Biochemist: An isoleucine sits on a loop of our target, outer membrane porin F from Moraxellaceae, with nanobody side chains gathered around it.

The target sequence, possibly a single domain, is: MLFDTDKSVVKSQYHDKIKEAADFLASHPNATVVIEGHTDSRASEPYNQALSERRANAVRNVLIKNYGVNPDIITAEGHGELRPIASNNTAEGRQQNRRVVAVFTY

The starting nanobody is: QVQLQESGGGLVQAGGSLRLSCAASGRTFSRTADGWFRQAPGKEREFVATIYLRSGSTYYTDSVKGRFTISRDNAKNTVYLQMNSLKPDDTAVYYCAARDSLTDDDGFPLVLQYWGQGTQVTVSS

A model of the two together, with the target as the first chain:
Amino acid sequence: MLFDTDKSVVKSQYHDKIKEAADFLASHPNATVVIEGHTDSRASEPYNQALSERRANAVRNVLIKNYGVNPDIITAEGHGELRPIASNNTAEGRQQNRRVVAVFTY
Amino acid sequence: QVQLQESGGGLVQAGGSLRLSCAASGRTFSRTADGWFRQAPGKEREFVATIYLRSGSTYYTDSVKGRFTISRDNAKNTVYLQMNSLKPDDTAVYYCAARDSLTDDDGFPLVLQYWGQGTQVTVSS
Repeated sequence: MLFDTDKSVVKSQYHDKIKEAADFLASHPNATVVIEGHTDSRASEPYNQALSERRANAVRNVLIKNYGVNPDIITAEGHGELRPIASNNTAEGRQQNRRVVAVFTY
Repeated sequence: QVQLQESGGGLVQAGGSLRLSCAASGRTFSRTADGWFRQAPGKEREFVATIYLRSGSTYYTDSVKGRFTISRDNAKNTVYLQMNSLKPDDTAVYYCAARDSLTDDDGFPLVLQYWGQGTQVTVSS
């Protein structure tokens, strides 16, 4: 799990995945990336928006500070619960909606 | 590296059908094509459909429910979008998406999402 419940500090066990993203950017000089934070629908929209923003920014900061990614090619956005990719009515769907996504353009 | 290739777009009259396909290649063991997004001129890219590999569950944006069907051929690592009863509002570039296999983490996974080049769908009235 990338974050503990209701937290926005990136756990050390996920640095390998984050390094993979950094390596992709290094090997594709024209690439850019948006780090998108997303939640399920179980908390309020303002809470989820703020949480998703914090989590997206936490991942962006690790990429910049720990892996030297150019700040100009990486942005962070929080989308709260507003962009589901699965049903919020099942535990399985809510799990799919809880995500931080590195979206590459290259 | 991940390579995604969409196909099946084209010009079709309202009420018609198209079937899009997207094959993922390269580092295929850790990446699967599993979703479709679209972008109309002057609009943001929007979610269209996903298929969850673990359970086969599907999910659609409201504007396409009942008209579009996502499916997957696991042997070919290929995802399809069957688009029926097409409307002019469906005109867009359609992108398939592939996600890293870590999406099955309980909690809050980090997902690496890659796009294809897109395939144009134009629905004339």

How is it held?

Structural biologist: Every structure and outcome here is a computational prediction, and none comes from an assay. Numbering runs sequentially along each chain, not by an antibody scheme. That isoleucine, target I85, meets binder F47, T50 and Y59. Meanwhile, CDR3 pairs backbone to backbone with the target strand running from R99 to F104.

Biochemist: The first trial combines R31K and G107D. What happens?

Structural biologist: The ranking is essentially unchanged, so the starting design stays. In CDR1, the lysine gives up the arginine's salt bridge to target E20. In CDR3, the aspartate keeps the glycine's backbone hydrogen bonds to target Q95 and R98 and adds a salt bridge to R98. The two changes may offset each other.

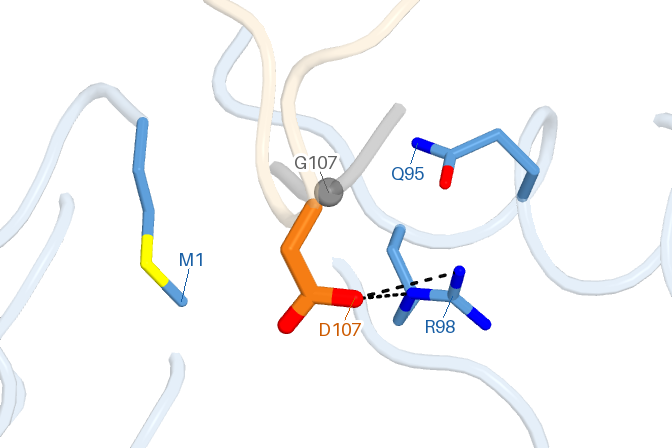
G107D near target M1, Q95 and R98, with the old side chain gray, the new one orange and target residues blue. Each close-up shows one of several predicted models, with close polar atoms joined by dashes; the description keeps to bonds found in a majority of the models.

Biochemist: What about D106K with L112F, both in CDR3?

Structural biologist: That is a large predicted loss. Binder D106 only grazes the target, whereas L112 nestles against target K17, E20 and F104. The variant cannot be placed reliably, so crowding by the ring and the charge reversal both remain possible causes.

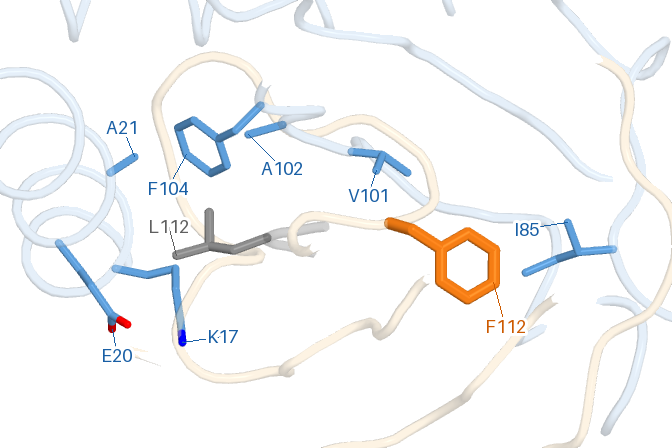
L112F laid onto the earlier design's pose, near target K17, E20, A21 and F104.

Biochemist: And Y59D, in CDR2?

Structural biologist: It is predicted to weaken binding greatly. The tyrosine lies across target I85, A86 and S87, and with aspartate the docking becomes uncertain. A short, charged side chain is probably a poor substitute for a broad ring covering that loop.

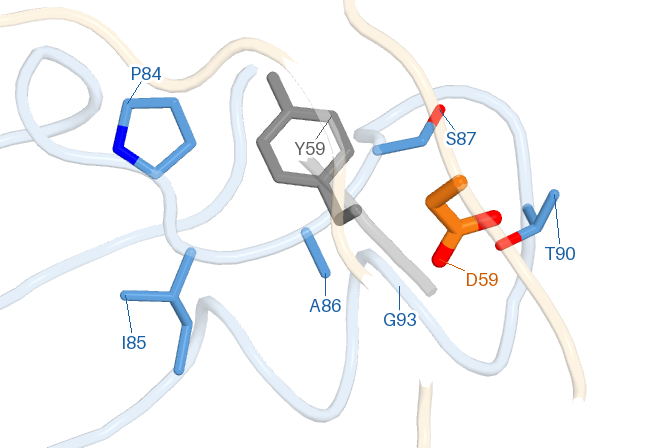
Y59D beside target P84, I85, A86 and S87.

Biochemist: How does R99F in the binder's CDR3 fare?

Structural biologist: It ranks higher and becomes the best design so far. The arginine only brushes target I85 and Q96, and the phenylalanine finds no consistent partner, while binder Y52 and S57 lose contact with target E92. The contacts don't explain the gain.

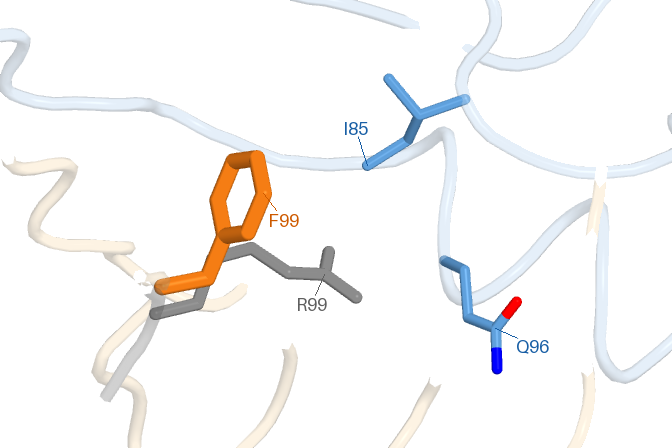
R99F with target I85 and Q96.

Biochemist: On that background, what do D106L and L110Y do?

Structural biologist: The pair is predicted to bind far worse. Binder D106 is peripheral, but L110 sits among target L2, K17, I18 and V100, a largely hydrophobic patch. Tyrosine may be too bulky or polar there, though with no dependable model of the complex, neither mutation can be singled out.

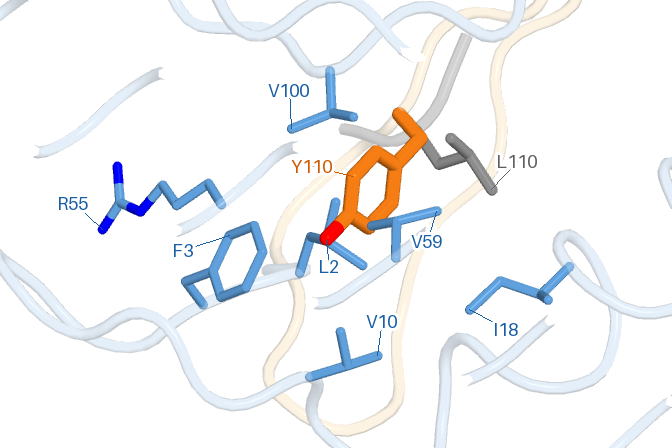
L110Y laid onto the earlier design's pose, among target L2, F3, I18, V59 and V100.

Biochemist: Next come T50F and Y52W, in CDR2.

Structural biologist: They are strongly disfavored by the calculation. Phenylalanine still touches target I85 but lacks the hydroxyl with which threonine bonds to its backbone. Tryptophan keeps the tyrosine's contact with target Q96 and adds a hydrogen bond. The lost backbone bond or the combined bulk may outweigh that addition.

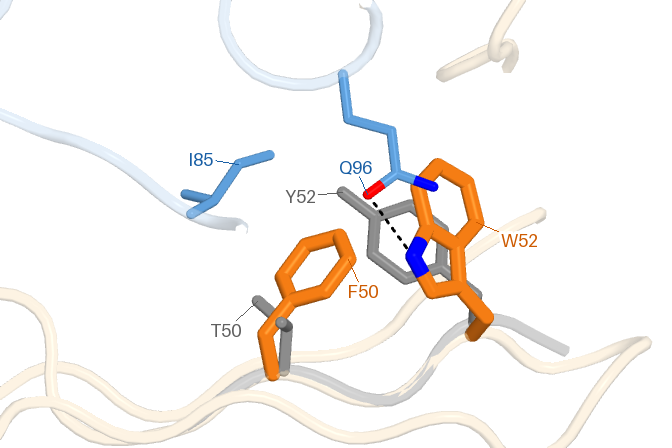
Y52W and T50F with target I85 and Q96.

Biochemist: What of P109D with L110S?

Structural biologist: This trial ranks far lower. Binder P109 makes a backbone hydrogen bond with target V100, next to the hydrophobic patch that L110 fills. The variant has no trustworthy pose, but serine would plausibly leave that patch underfilled, and aspartate could bring a charge too near it.

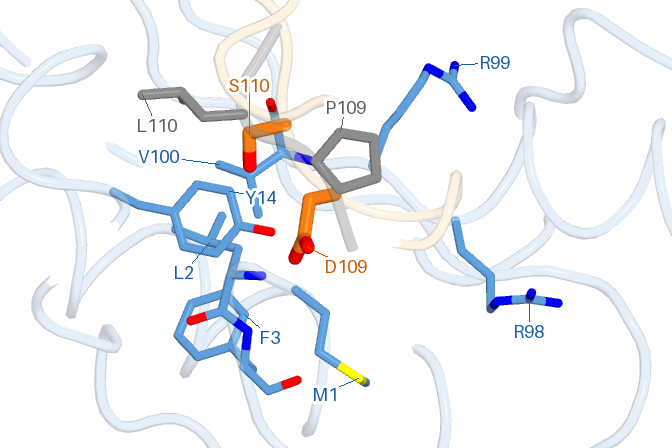
P109D and L110S laid onto the earlier design's pose, near target L2, Y14, R98, R99 and V100.

Biochemist: And Y52H together with P109G?

Structural biologist: They are predicted to strengthen binding, and both join R99F in the best design so far. Histidine rests against target Q96 as tyrosine did. Glycine keeps the backbone bond to target V100 and adds one to R98, while binder F108 now reaches target L2. Unlike proline, glycine has a backbone NH to donate, which may improve strand pairing, although the histidine could also contribute.

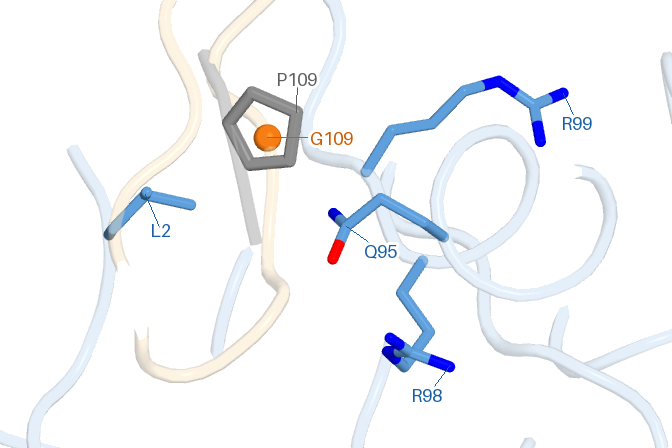
P109G with target L2, Q95, R98 and R99.

Biochemist: Does D106E change anything?

Structural biologist: It ranks about level and is not kept. The aspartate has no lasting contact, while the glutamate's backbone bonds to target Q95, and binder F108 gains a backbone bond to target L2. Extra hydrogen bonds in a model need not improve its ranking.

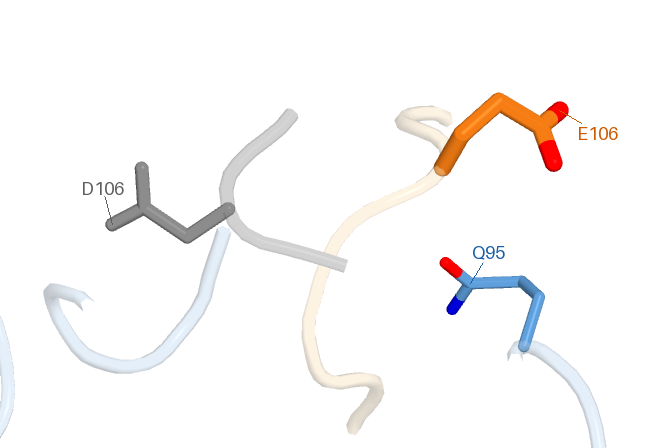
D106E near target Q95, with the old binder laid onto the new pose.

Biochemist: What about F108L and Q113M, in CDR3?

Structural biologist: Together they are favored by the calculation, and both enter the best design so far. Leucine keeps the ring's contacts with target R55, R98, R99 and V100 but releases L2 and F3. Methionine, like glutamine, lies over target V101 and V103, though the backbone bond to target F104 goes. Its nonpolar side chain may suit those valines better. Elsewhere, binder H52 and S57 engage target E92, and binder F99 meets I85, so the credit is hard to assign.

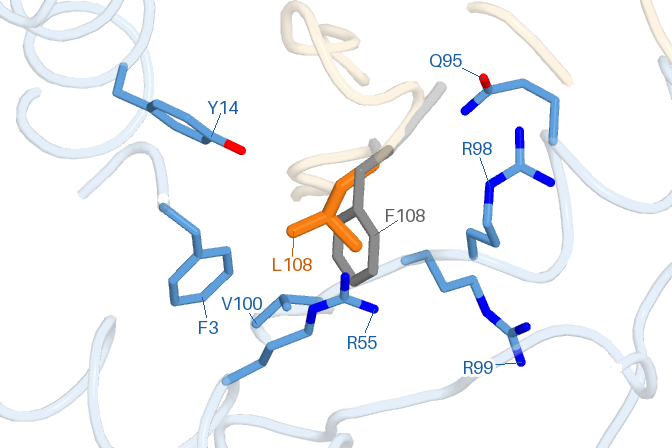
F108L among target F3, R55, R98, R99 and V100.

Biochemist: How does D100S do?

Structural biologist: It is predicted to bind worse. Binder D100 forms a salt bridge with target K17, while sitting close to the like-charged E20. Serine engages neither, which suggests that the attraction is worth more than relief from the repulsion.

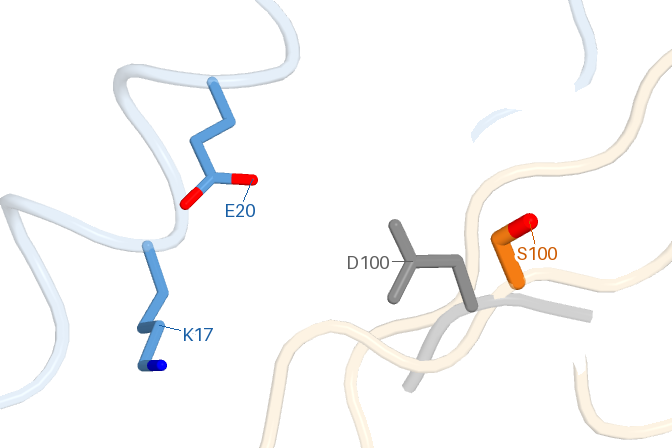
D100S with target K17 and E20.

Biochemist: And F99W with D105S?

Structural biologist: The predicted loss is large. Tryptophan contacts target I85 just as phenylalanine does, and binder position 105 merely trades a faint contact with target Q13 for one with M1. Binder H52 leaves target E92, but these small shifts hardly account for the drop.

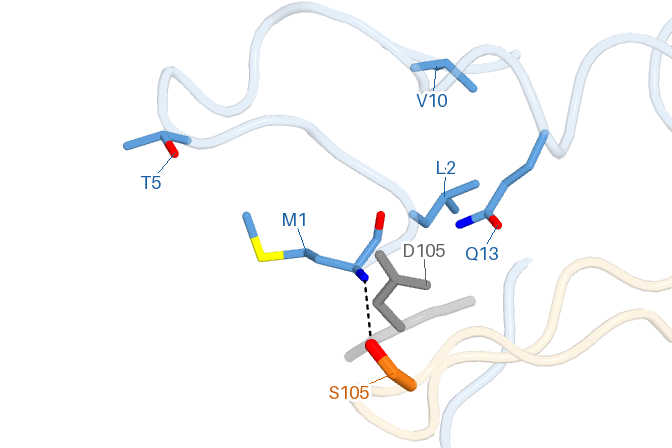
D105S near target M1, L2 and Q13.

Biochemist: What happens with F29V and S57I?

Structural biologist: That variant ranks lower. In CDR1, F29 only skims target E20, and valine has no stable contact. In CDR2, isoleucine cannot replace the serine's hydrogen bond to target E92, and binder H52 loses that glutamate too. The missing hydroxyl is a plausible cause, though not an isolated one.

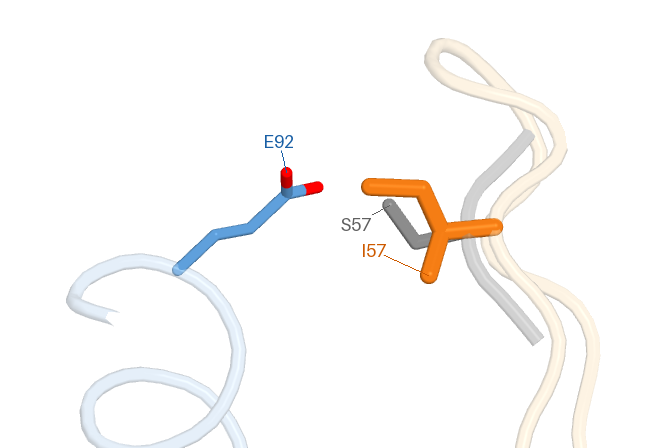
S57I beside target E92.

Biochemist: Then Y59V with V111T?

Structural biologist: They are predicted to weaken binding sharply. Binder Y59 spans target P84 through S87, whereas valine reaches only A86, and binder T50 loses its bond to the I85 backbone. Threonine at binder 111 preserves the valine's strand pairing and its contact with target V101. Given Y59D, I suspect the missing ring most.

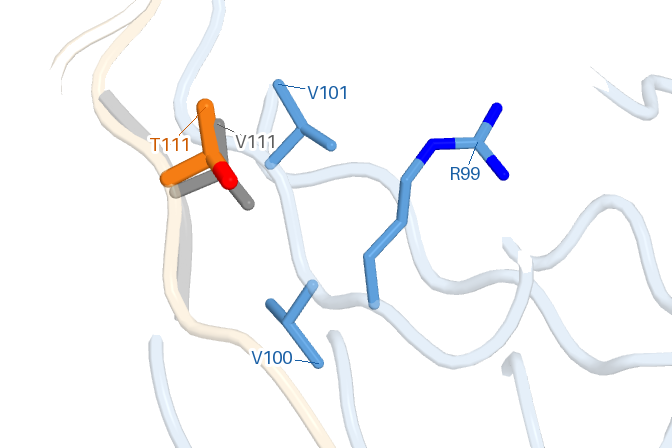
V111T with target R99, V100 and V101.

Biochemist: What does G107A do by itself?

Structural biologist: It ranks much lower. The glycine's backbone bonds to target Q95 and R98 disappear, leaving alanine in only marginal contact with Q95, and CDR2 lets go of target E92. The methyl may disturb the loop's shape. Yet aspartate kept those bonds in an earlier design, perhaps helped by its salt bridge, so glycine is not the only residue that can fit.

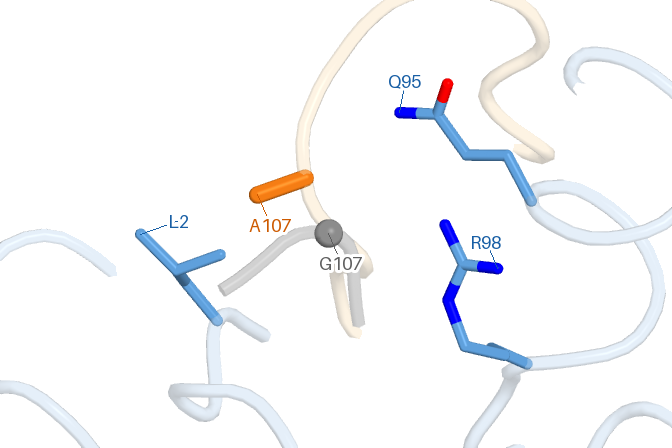
G107A with target L2, Q95 and R98.

Biochemist: How about D100N and T103H?

Structural biologist: The calculation disfavors them. Asparagine replaces the salt bridge to target K17 with hydrogen bonds to K17 and E20, while histidine leans on target Q95 as threonine did. Alongside D100S, this suggests that the negative charge matters, although the histidine may share the blame.

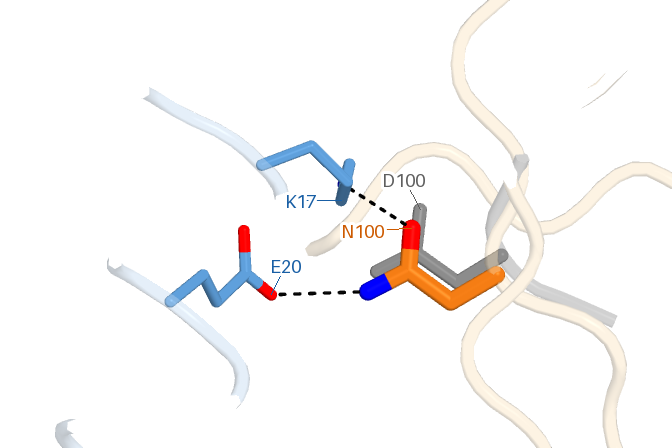
D100N with target K17 and E20.

Biochemist: And F29S with G109P?

Structural biologist: That is a predicted loss. Serine drops the phenylalanine's slight contact with target E20. The restored proline touches target R99 and keeps the bond to V100, but forfeits the backbone bond to R98. This fits the idea that a free NH helps here, though once again a second mutation is involved.

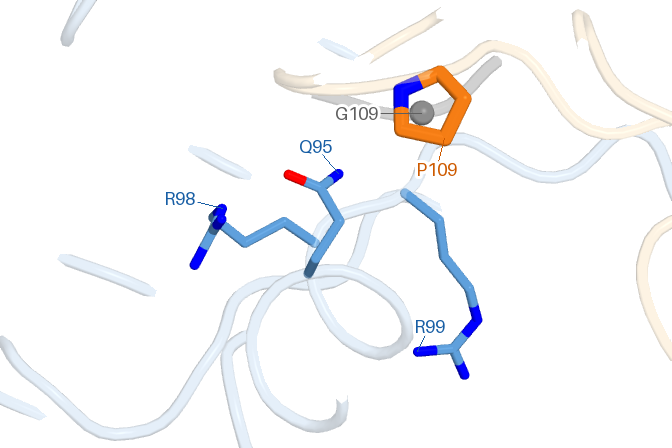
G109P with target Q95, R98 and R99.

Biochemist: Which design comes out best overall?

Structural biologist: The one carrying Y52H, R99F, F108L, P109G and Q113M. It is predicted to bind far better than the start, and its interface is modelled with confidence.

Its sequence is: QVQLQESGGGLVQAGGSLRLSCAASGRTFSRTADGWFRQAPGKEREFVATIHLRSGSTYYTDSVKGRFTISRDNAKNTVYLQMNSLKPDDTAVYYCAAFDSLTDDDGLGLVLMYWGQGTQVTVSS

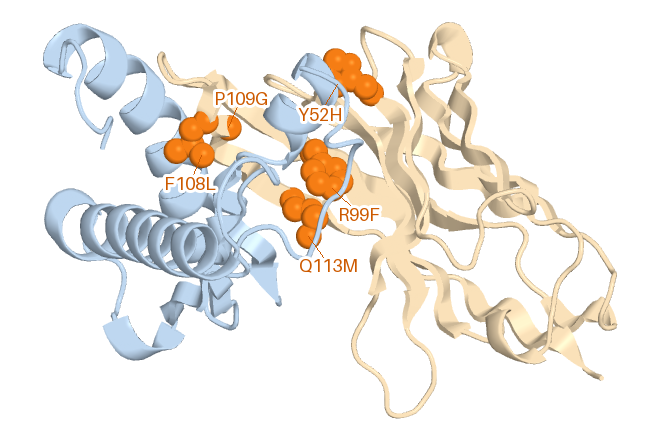
The final complex, with the target pale blue, the binder pale orange and side chains that differ from the start as orange spheres.

Biochemist: So what does this target want from a binder?

Structural biologist: The predictions favor a CDR3 that pairs its backbone with target R98, V100 and A102, with glycines at binder 107 and 109. Along that stretch, the best design uses nonpolar side chains: L108 against the target's arginines, L110 by target I18 and V100, L112 by target A21 and F104, and M113 over target V101 and V103. An aspartate at binder 100 is favored opposite target K17.

Around the target's I85 loop, they favor a broad ring at binder 59 and a small hydrogen-bonding residue at 50, with phenylalanine at 99 and histidine at 52 nearby. Serines at binder 55 and 57 supply hydroxyls to target E92.

They argue against shrinking binder Y59, neutralizing D100 or placing alanine at 107. More tentatively, since these mutations came in pairs, they discourage bulkier rings at binder 50, 52 and 99, and replacing the leucines at 110 and 112.